The target is a type II toxin-antitoxin system RelE/ParE family toxin from Runella.

Target sequence, possibly a single domain: MAKARLTKEAREDLENIFFELSEYSDAYAKDWTDDFFHQMELLEKFPHLGKIVAKMQMKSLREILVGKYNVTYAVSEEDILVLAIRHSSLK

Starting nanobody, numbered sequentially along the chain: QVQLQESGGGLVQAGGSLRLSCAVSGITASTYNMYWYRQAPGKQRELVAIIFKGDITLYADSAKGRFTISRDNTKNTVYLQMDNLKPEDTAVYYCNAYRNSRDYWGQGTQVTVSS

All structures and effects on binding described here were computed, not measured, and reflect a model's assessment of the interface.

## Step 1: Tyr98 to Glu

The binder's Tyr98, in CDR3, packed against target Lys30 and Asp31 and hydrogen-bonded to Asp31. Changing it to Glu was predicted to diminish binding. Glu still touched Lys30 but brought a negative charge close to target Asp31 and Asp34, so repulsion probably compounded the loss of the ring.

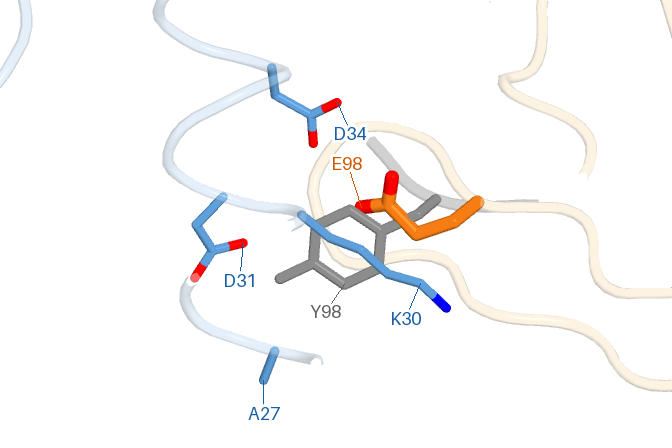
Tyr98 to Glu near Lys30, Asp31 and Asp34, with the old side chain gray, the new one orange and target residues blue. Here and below, any dashes link polar atoms that lie close in one sampled model; the description keeps to bonds found in a majority of the models.

## Step 2: Tyr98 to Gly

The same tyrosine, lying against target Lys30 and Asp31, was changed to Gly. By the model, this variant was far less likely to bind, and it could not be placed reliably on the target. Gly has no side chain, so it presumably forfeited the packing and may have loosened the loop.

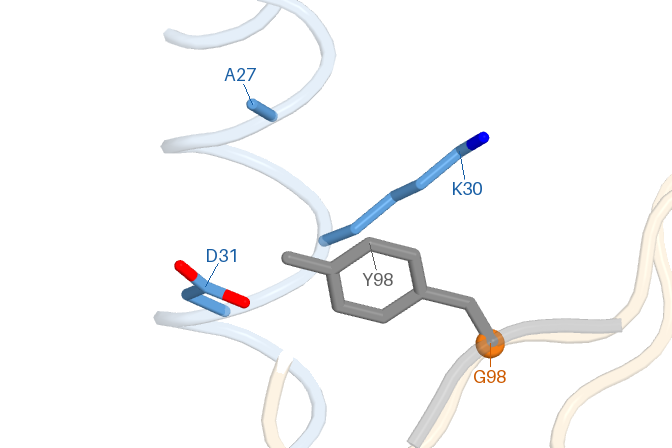
Tyr98 to Gly near target Lys30 and Asp31.

## Step 3: Ser101 to Gly

Ser101 in CDR3, which only grazed target Asp31, became Gly. The change was predicted to be neutral, and the parent was kept. Gly made the same marginal contact, suggesting that the serine side chain contributed little.

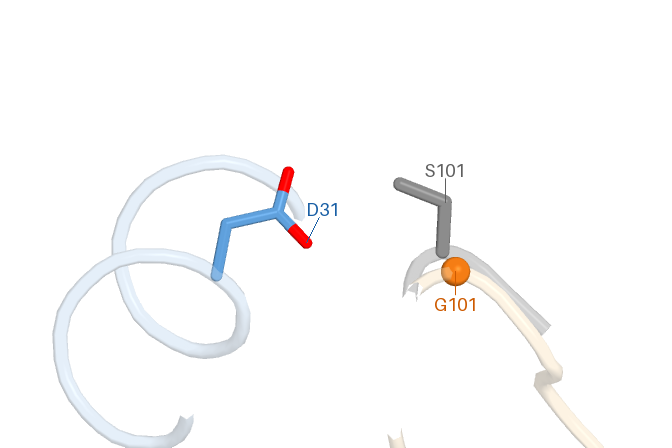
Ser101 to Gly beside target Asp31.

## Step 4: Lys53 to Ala, Thr57 to Trp, Asn96 to Glu

In CDR2, Lys53 formed salt bridges with target Asp34 and Glu41, while Thr57 brushed Arg11. In CDR3, Asn96 hydrogen-bonded to target Lys30. Replacing them with Ala, Trp and Glu, respectively, was expected to hurt binding. Ala53 lost the salt bridges, Trp57 hardly reached the target, and Glu96 paired with Lys30. No single change could be blamed.

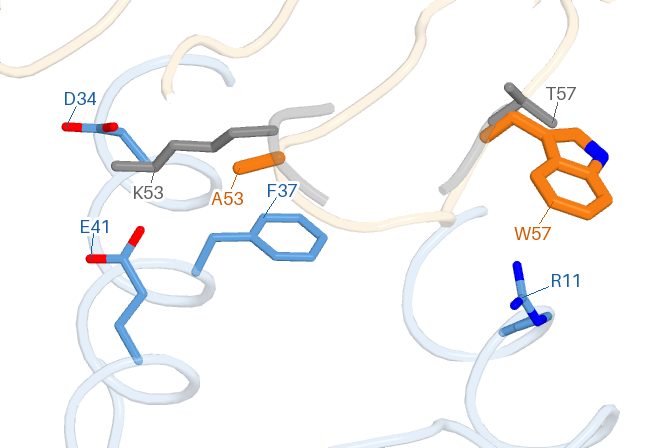
Lys53 to Ala and Thr57 to Trp, with target Arg11, Asp34, Phe37 and Glu41.

## Step 5: Asn96 to Gln

Asn96, hydrogen-bonded to target Lys30, was lengthened to Gln. Predicted binding was essentially unchanged, so Asn stayed. Gln kept the hydrogen bond, suggesting that either neutral amide could serve.

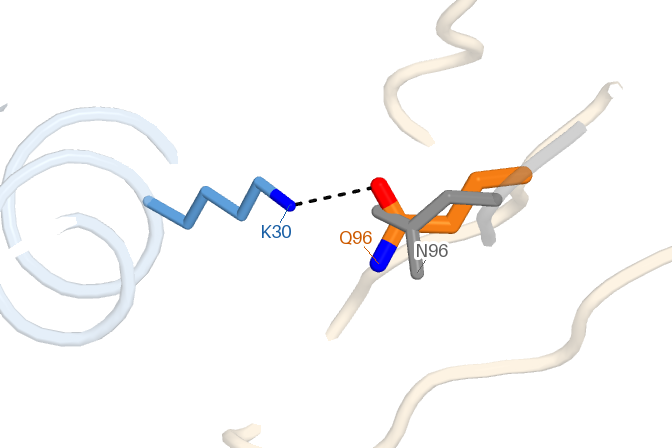
Asn96 to Gln beside target Lys30.

## Step 6: Asn33 to His

Asn33 in CDR1, which lightly touched target Thr33 and Asp34, became His. This was predicted to boost binding, and the variant became the parent. His hydrogen-bonded to Asp34 and packed against both it and target Phe37. A polar ring probably suited this boundary between acidic and aromatic surface, even though the binder's Lys53 lost its salt bridge to Asp34.

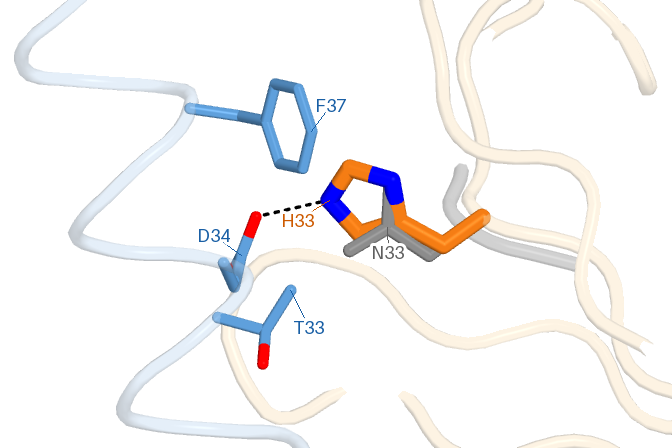
Asn33 to His, with target Thr33, Asp34 and Phe37.

## Step 7: Tyr35 to Arg, Ile50 to Arg, Tyr98 to Phe

Tyr35 in CDR1 rested on target Phe18 and Lys30, Ile50 in CDR2 on Phe18, and Tyr98 on Lys30 and Asp31. The first two became Arg and the third Phe. The combination was predicted to be strongly deleterious, and no dependable binding geometry emerged. Charged arginines would plausibly fit poorly against Phe18 and near Lys30, although this step did not separate the changes.

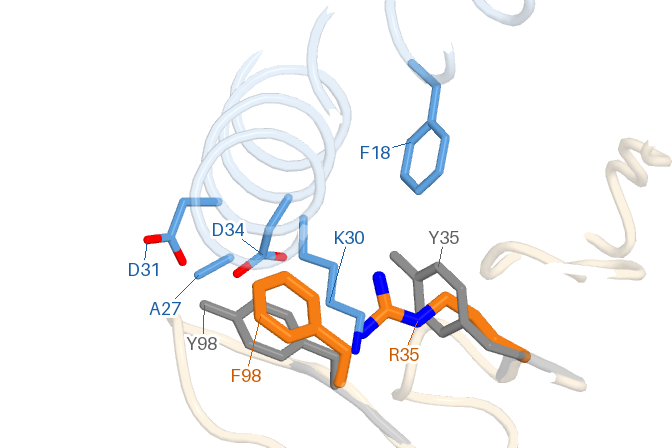
Tyr98 to Phe and Tyr35 to Arg, laid onto the parent's pose, near target Phe18, Lys30 and Asp31.

## Step 8: Thr57 to Ser, Leu58 to Phe, Asn100 to Asp

In CDR2, Thr57 grazed target Arg11 and Leu58 packed against Leu14 and Glu15. Asn100 in CDR3 hydrogen-bonded to target His38 and, through its backbone, to Asp34. With Ser, Phe and Asp in these places, the design was more likely to bind, by the model, and became the parent.

Ser57 had no consistent contact, while Phe58 extended the packing to Arg11. Asp100 kept both hydrogen bonds despite sitting near the like-charged Asp34. The larger ring may have helped, but the gain belonged to the set.

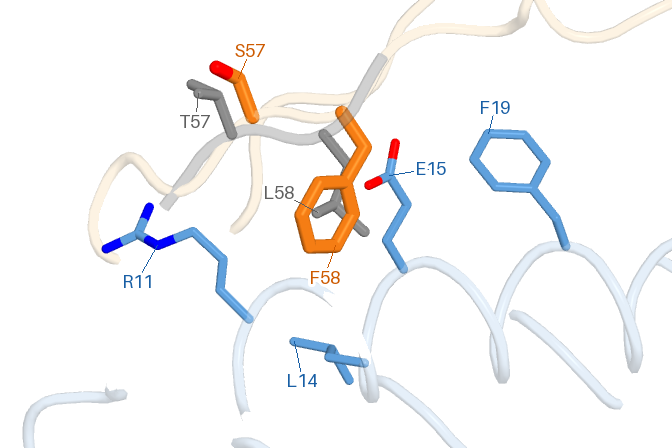
Leu58 to Phe and Thr57 to Ser, with target Arg11, Leu14, Glu15 and Phe19.

## Step 9: Asn96 to Glu

The amide of Asn96, hydrogen-bonded to target Lys30, was exchanged for the acid Glu, this time alone. The model predicted diminished binding. Glu formed a salt bridge with Lys30, but the binder's Asp103 lost its own, and binder Tyr37 lost a hydrogen bond to target Asp26. The new charge may have displaced existing interactions instead of adding to them.

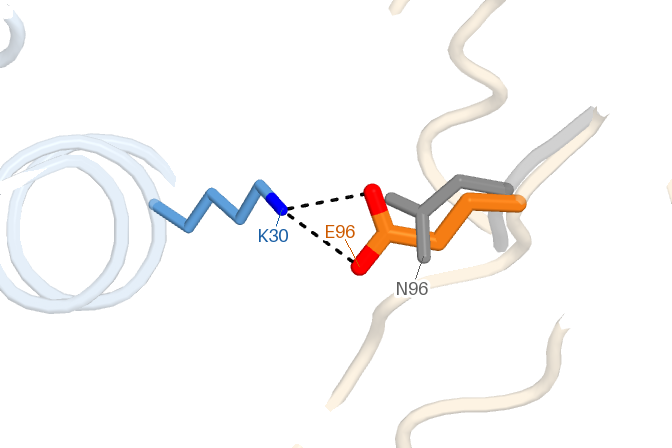
Asn96 to Glu beside target Lys30.

## Step 10: Asp100 to Gly

Asp100, hydrogen-bonded to target His38 and through its backbone to Asp34, became Gly. This was expected to hurt, and the parent stood. The backbone bond survived, but the His38 bond disappeared, as did the bridge from binder Asp103 to target Lys30. Added loop flexibility may have outweighed any relief of charge repulsion.

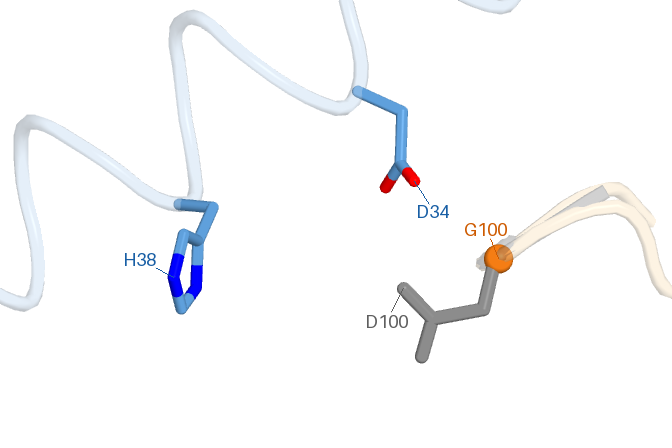
Asp100 to Gly near target Asp34 and His38.

## Step 11: Ser101 to Arg

Ser101, at the fringe of target Asp31 and Asp34, was changed to Arg. The prediction was neutral, and Ser remained. Despite its complementary charge, Arg merely brushed Asp31. As with Gly, the position seemed too peripheral to matter.

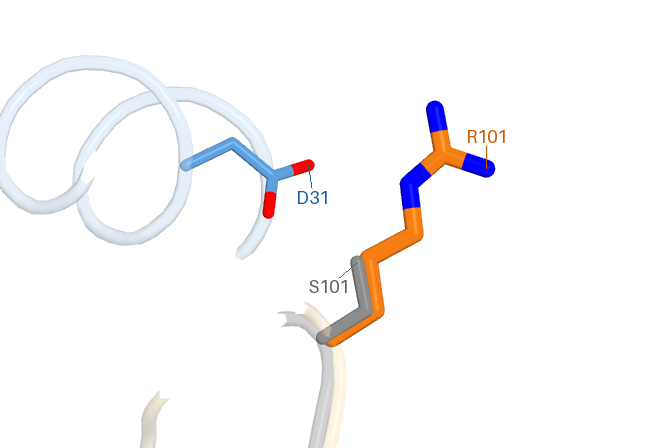
Ser101 to Arg beside target Asp31.

## Step 12: Phe58 to Asn

Phe58, which lay across target Arg11, Leu14 and Glu15, was replaced by Asn. Binding was predicted to fall sharply. Asn retained only the Glu15 contact. A small polar side chain probably could not cover Leu14 and the hydrocarbon stem of Arg11.

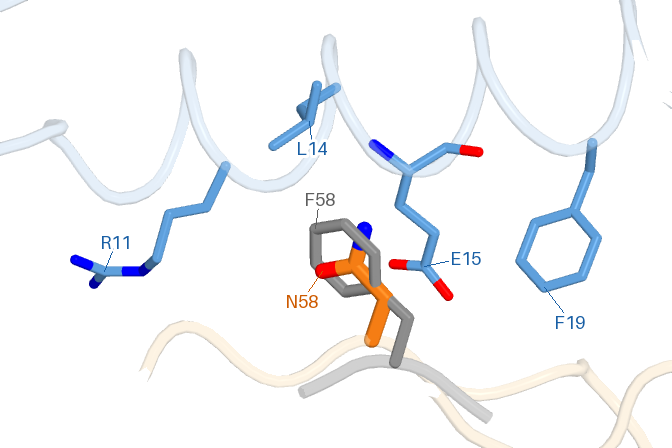
Phe58 to Asn, with target Arg11, Leu14, Glu15 and Phe19.

## Step 13: Tyr35 to Phe, Lys53 to Asn, Tyr98 to Glu

Tyr35 touched target Phe18 and Lys30, Lys53 paired with Glu41, and Tyr98 contacted Lys30 and Asp31. Changing them to Phe, Asn and Glu was expected to hurt greatly, and the model found no convincing complex. Glu98 had been unfavorable alone, and Asn53 could not form a salt bridge, but each change's share remained unknown.

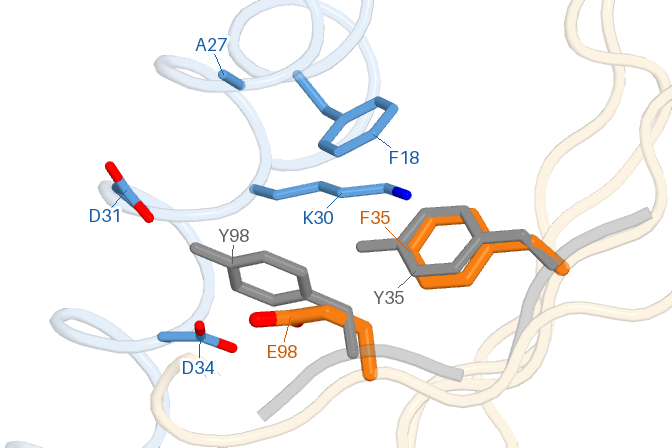
Tyr98 to Glu and Tyr35 to Phe near target Phe18, Lys30, Asp31 and Asp34.

## Step 14: Arg99 to Gln

Arg99 in CDR3 formed salt bridges with target Asp34 and Glu41 and a hydrogen bond with His38. Its change to Gln was predicted to make little difference and was not carried forward. Gln scarcely touched Asp34, and binder His33, Asp100 and Asp103 also lost polar interactions. The contacts did not explain this tolerance.

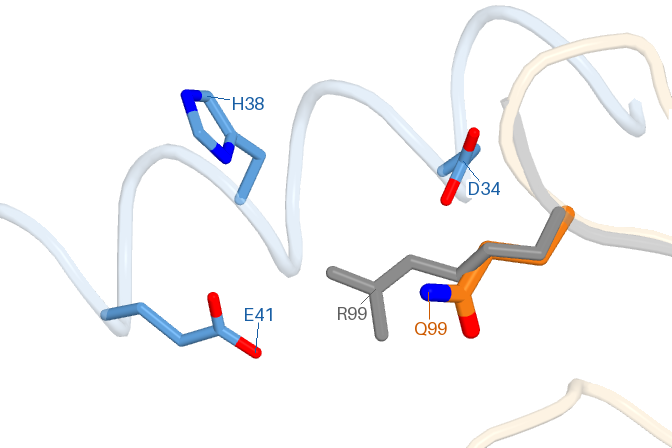
Arg99 to Gln, with target Asp34, His38 and Glu41.

## Step 15: Phe52 to Arg

Phe52 in CDR2, seated against target Thr33 and Phe37, became Arg. The variant was much less likely to bind, by the model, and its position on the target was uncertain. Putting a charge where a ring had met this largely nonpolar patch was the likely cause.

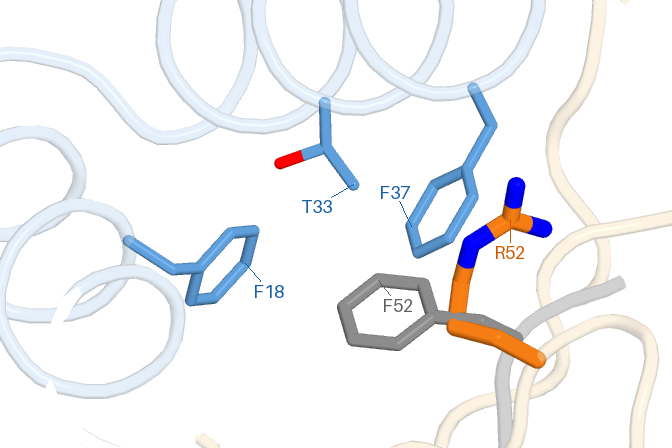
Phe52 to Arg near target Phe18, Thr33 and Phe37.

## Step 16: Ile50 to Val

Ile50, packed against target Phe18, was shortened to Val. The change was predicted to be beneficial, making this variant the parent. Val kept the contact, and binder Phe52 now reached Phe18 too, while binder Lys53 packed against target Glu41. The smaller side chain may have let its neighbors settle closer.

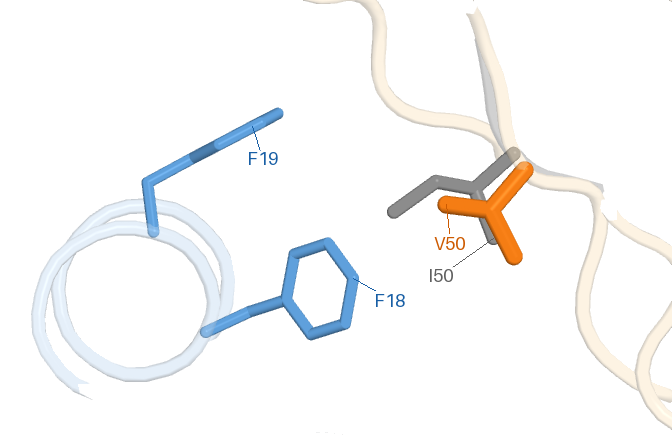
Ile50 to Val, with target Phe18 and Phe19.

## Step 17: Tyr98 to Phe

Tyr98, which now packed against target Lys30, Asp31 and Asp34 and hydrogen-bonded to Asp31, became Phe. Predicted binding held roughly steady, and Tyr was retained. Phe preserved the packing without the hydrogen bond, while binder Tyr37 gained bonds to target Asp26 and Lys30. Taken with the Glu and Gly variants, this suggested that the ring mattered more than the hydroxyl.

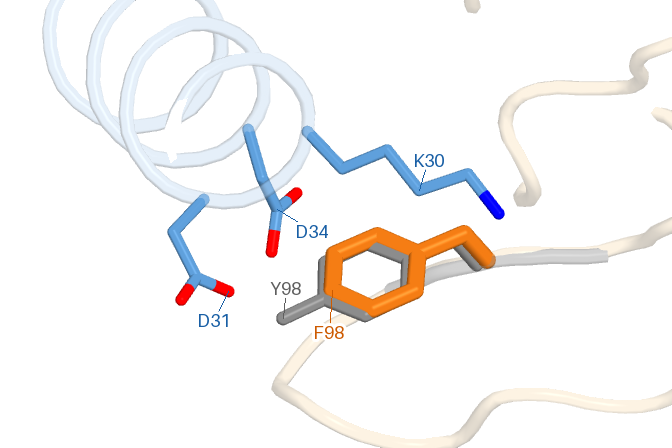
Tyr98 to Phe against target Lys30, Asp31 and Asp34.

## The resulting design

The best design came from step 16 and carried Asn33 to His, Ile50 to Val, Thr57 to Ser, Leu58 to Phe and Asn100 to Asp. Its interface was modelled with confidence, and it was predicted to be far more likely to bind than the starting nanobody.

Final sequence: QVQLQESGGGLVQAGGSLRLSCAVSGITASTYHMYWYRQAPGKQRELVAVIFKGDISFYADSAKGRFTISRDNTKNTVYLQMDNLKPEDTAVYYCNAYRDSRDYWGQGTQVTVSS

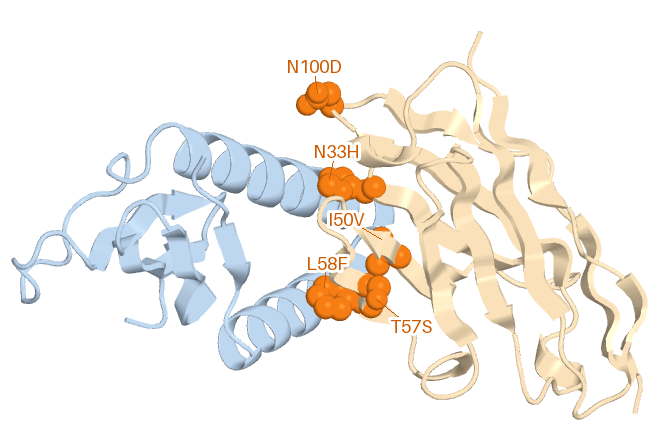
The final complex, with the target pale blue, the binder pale orange and the changed side chains as orange spheres.

Against this largely helical surface, the predictions favored rings at key binder positions: Phe52 on target Phe18, Thr33 and Phe37; Phe58 across Arg11, Leu14, Glu15 and Phe19; and Tyr or Phe at 98 over Lys30, Asp31 and Asp34. They also favored His33 between target Asp34 and Phe37, a compact hydrophobic Val50 against Phe18, a neutral amide at 96 facing Lys30, and Asp over Gly at 100. Binder Tyr35 and Lys53 kept contacts with the target but were never changed alone, while positions 99 and 101 tolerated the substitutions tried.

The predictions argued against Arg at binder position 52, Asn at 58, Gly at 98 and Glu at 96 or 98. Overall, they favored preserving close aromatic packing over adding charged pairs.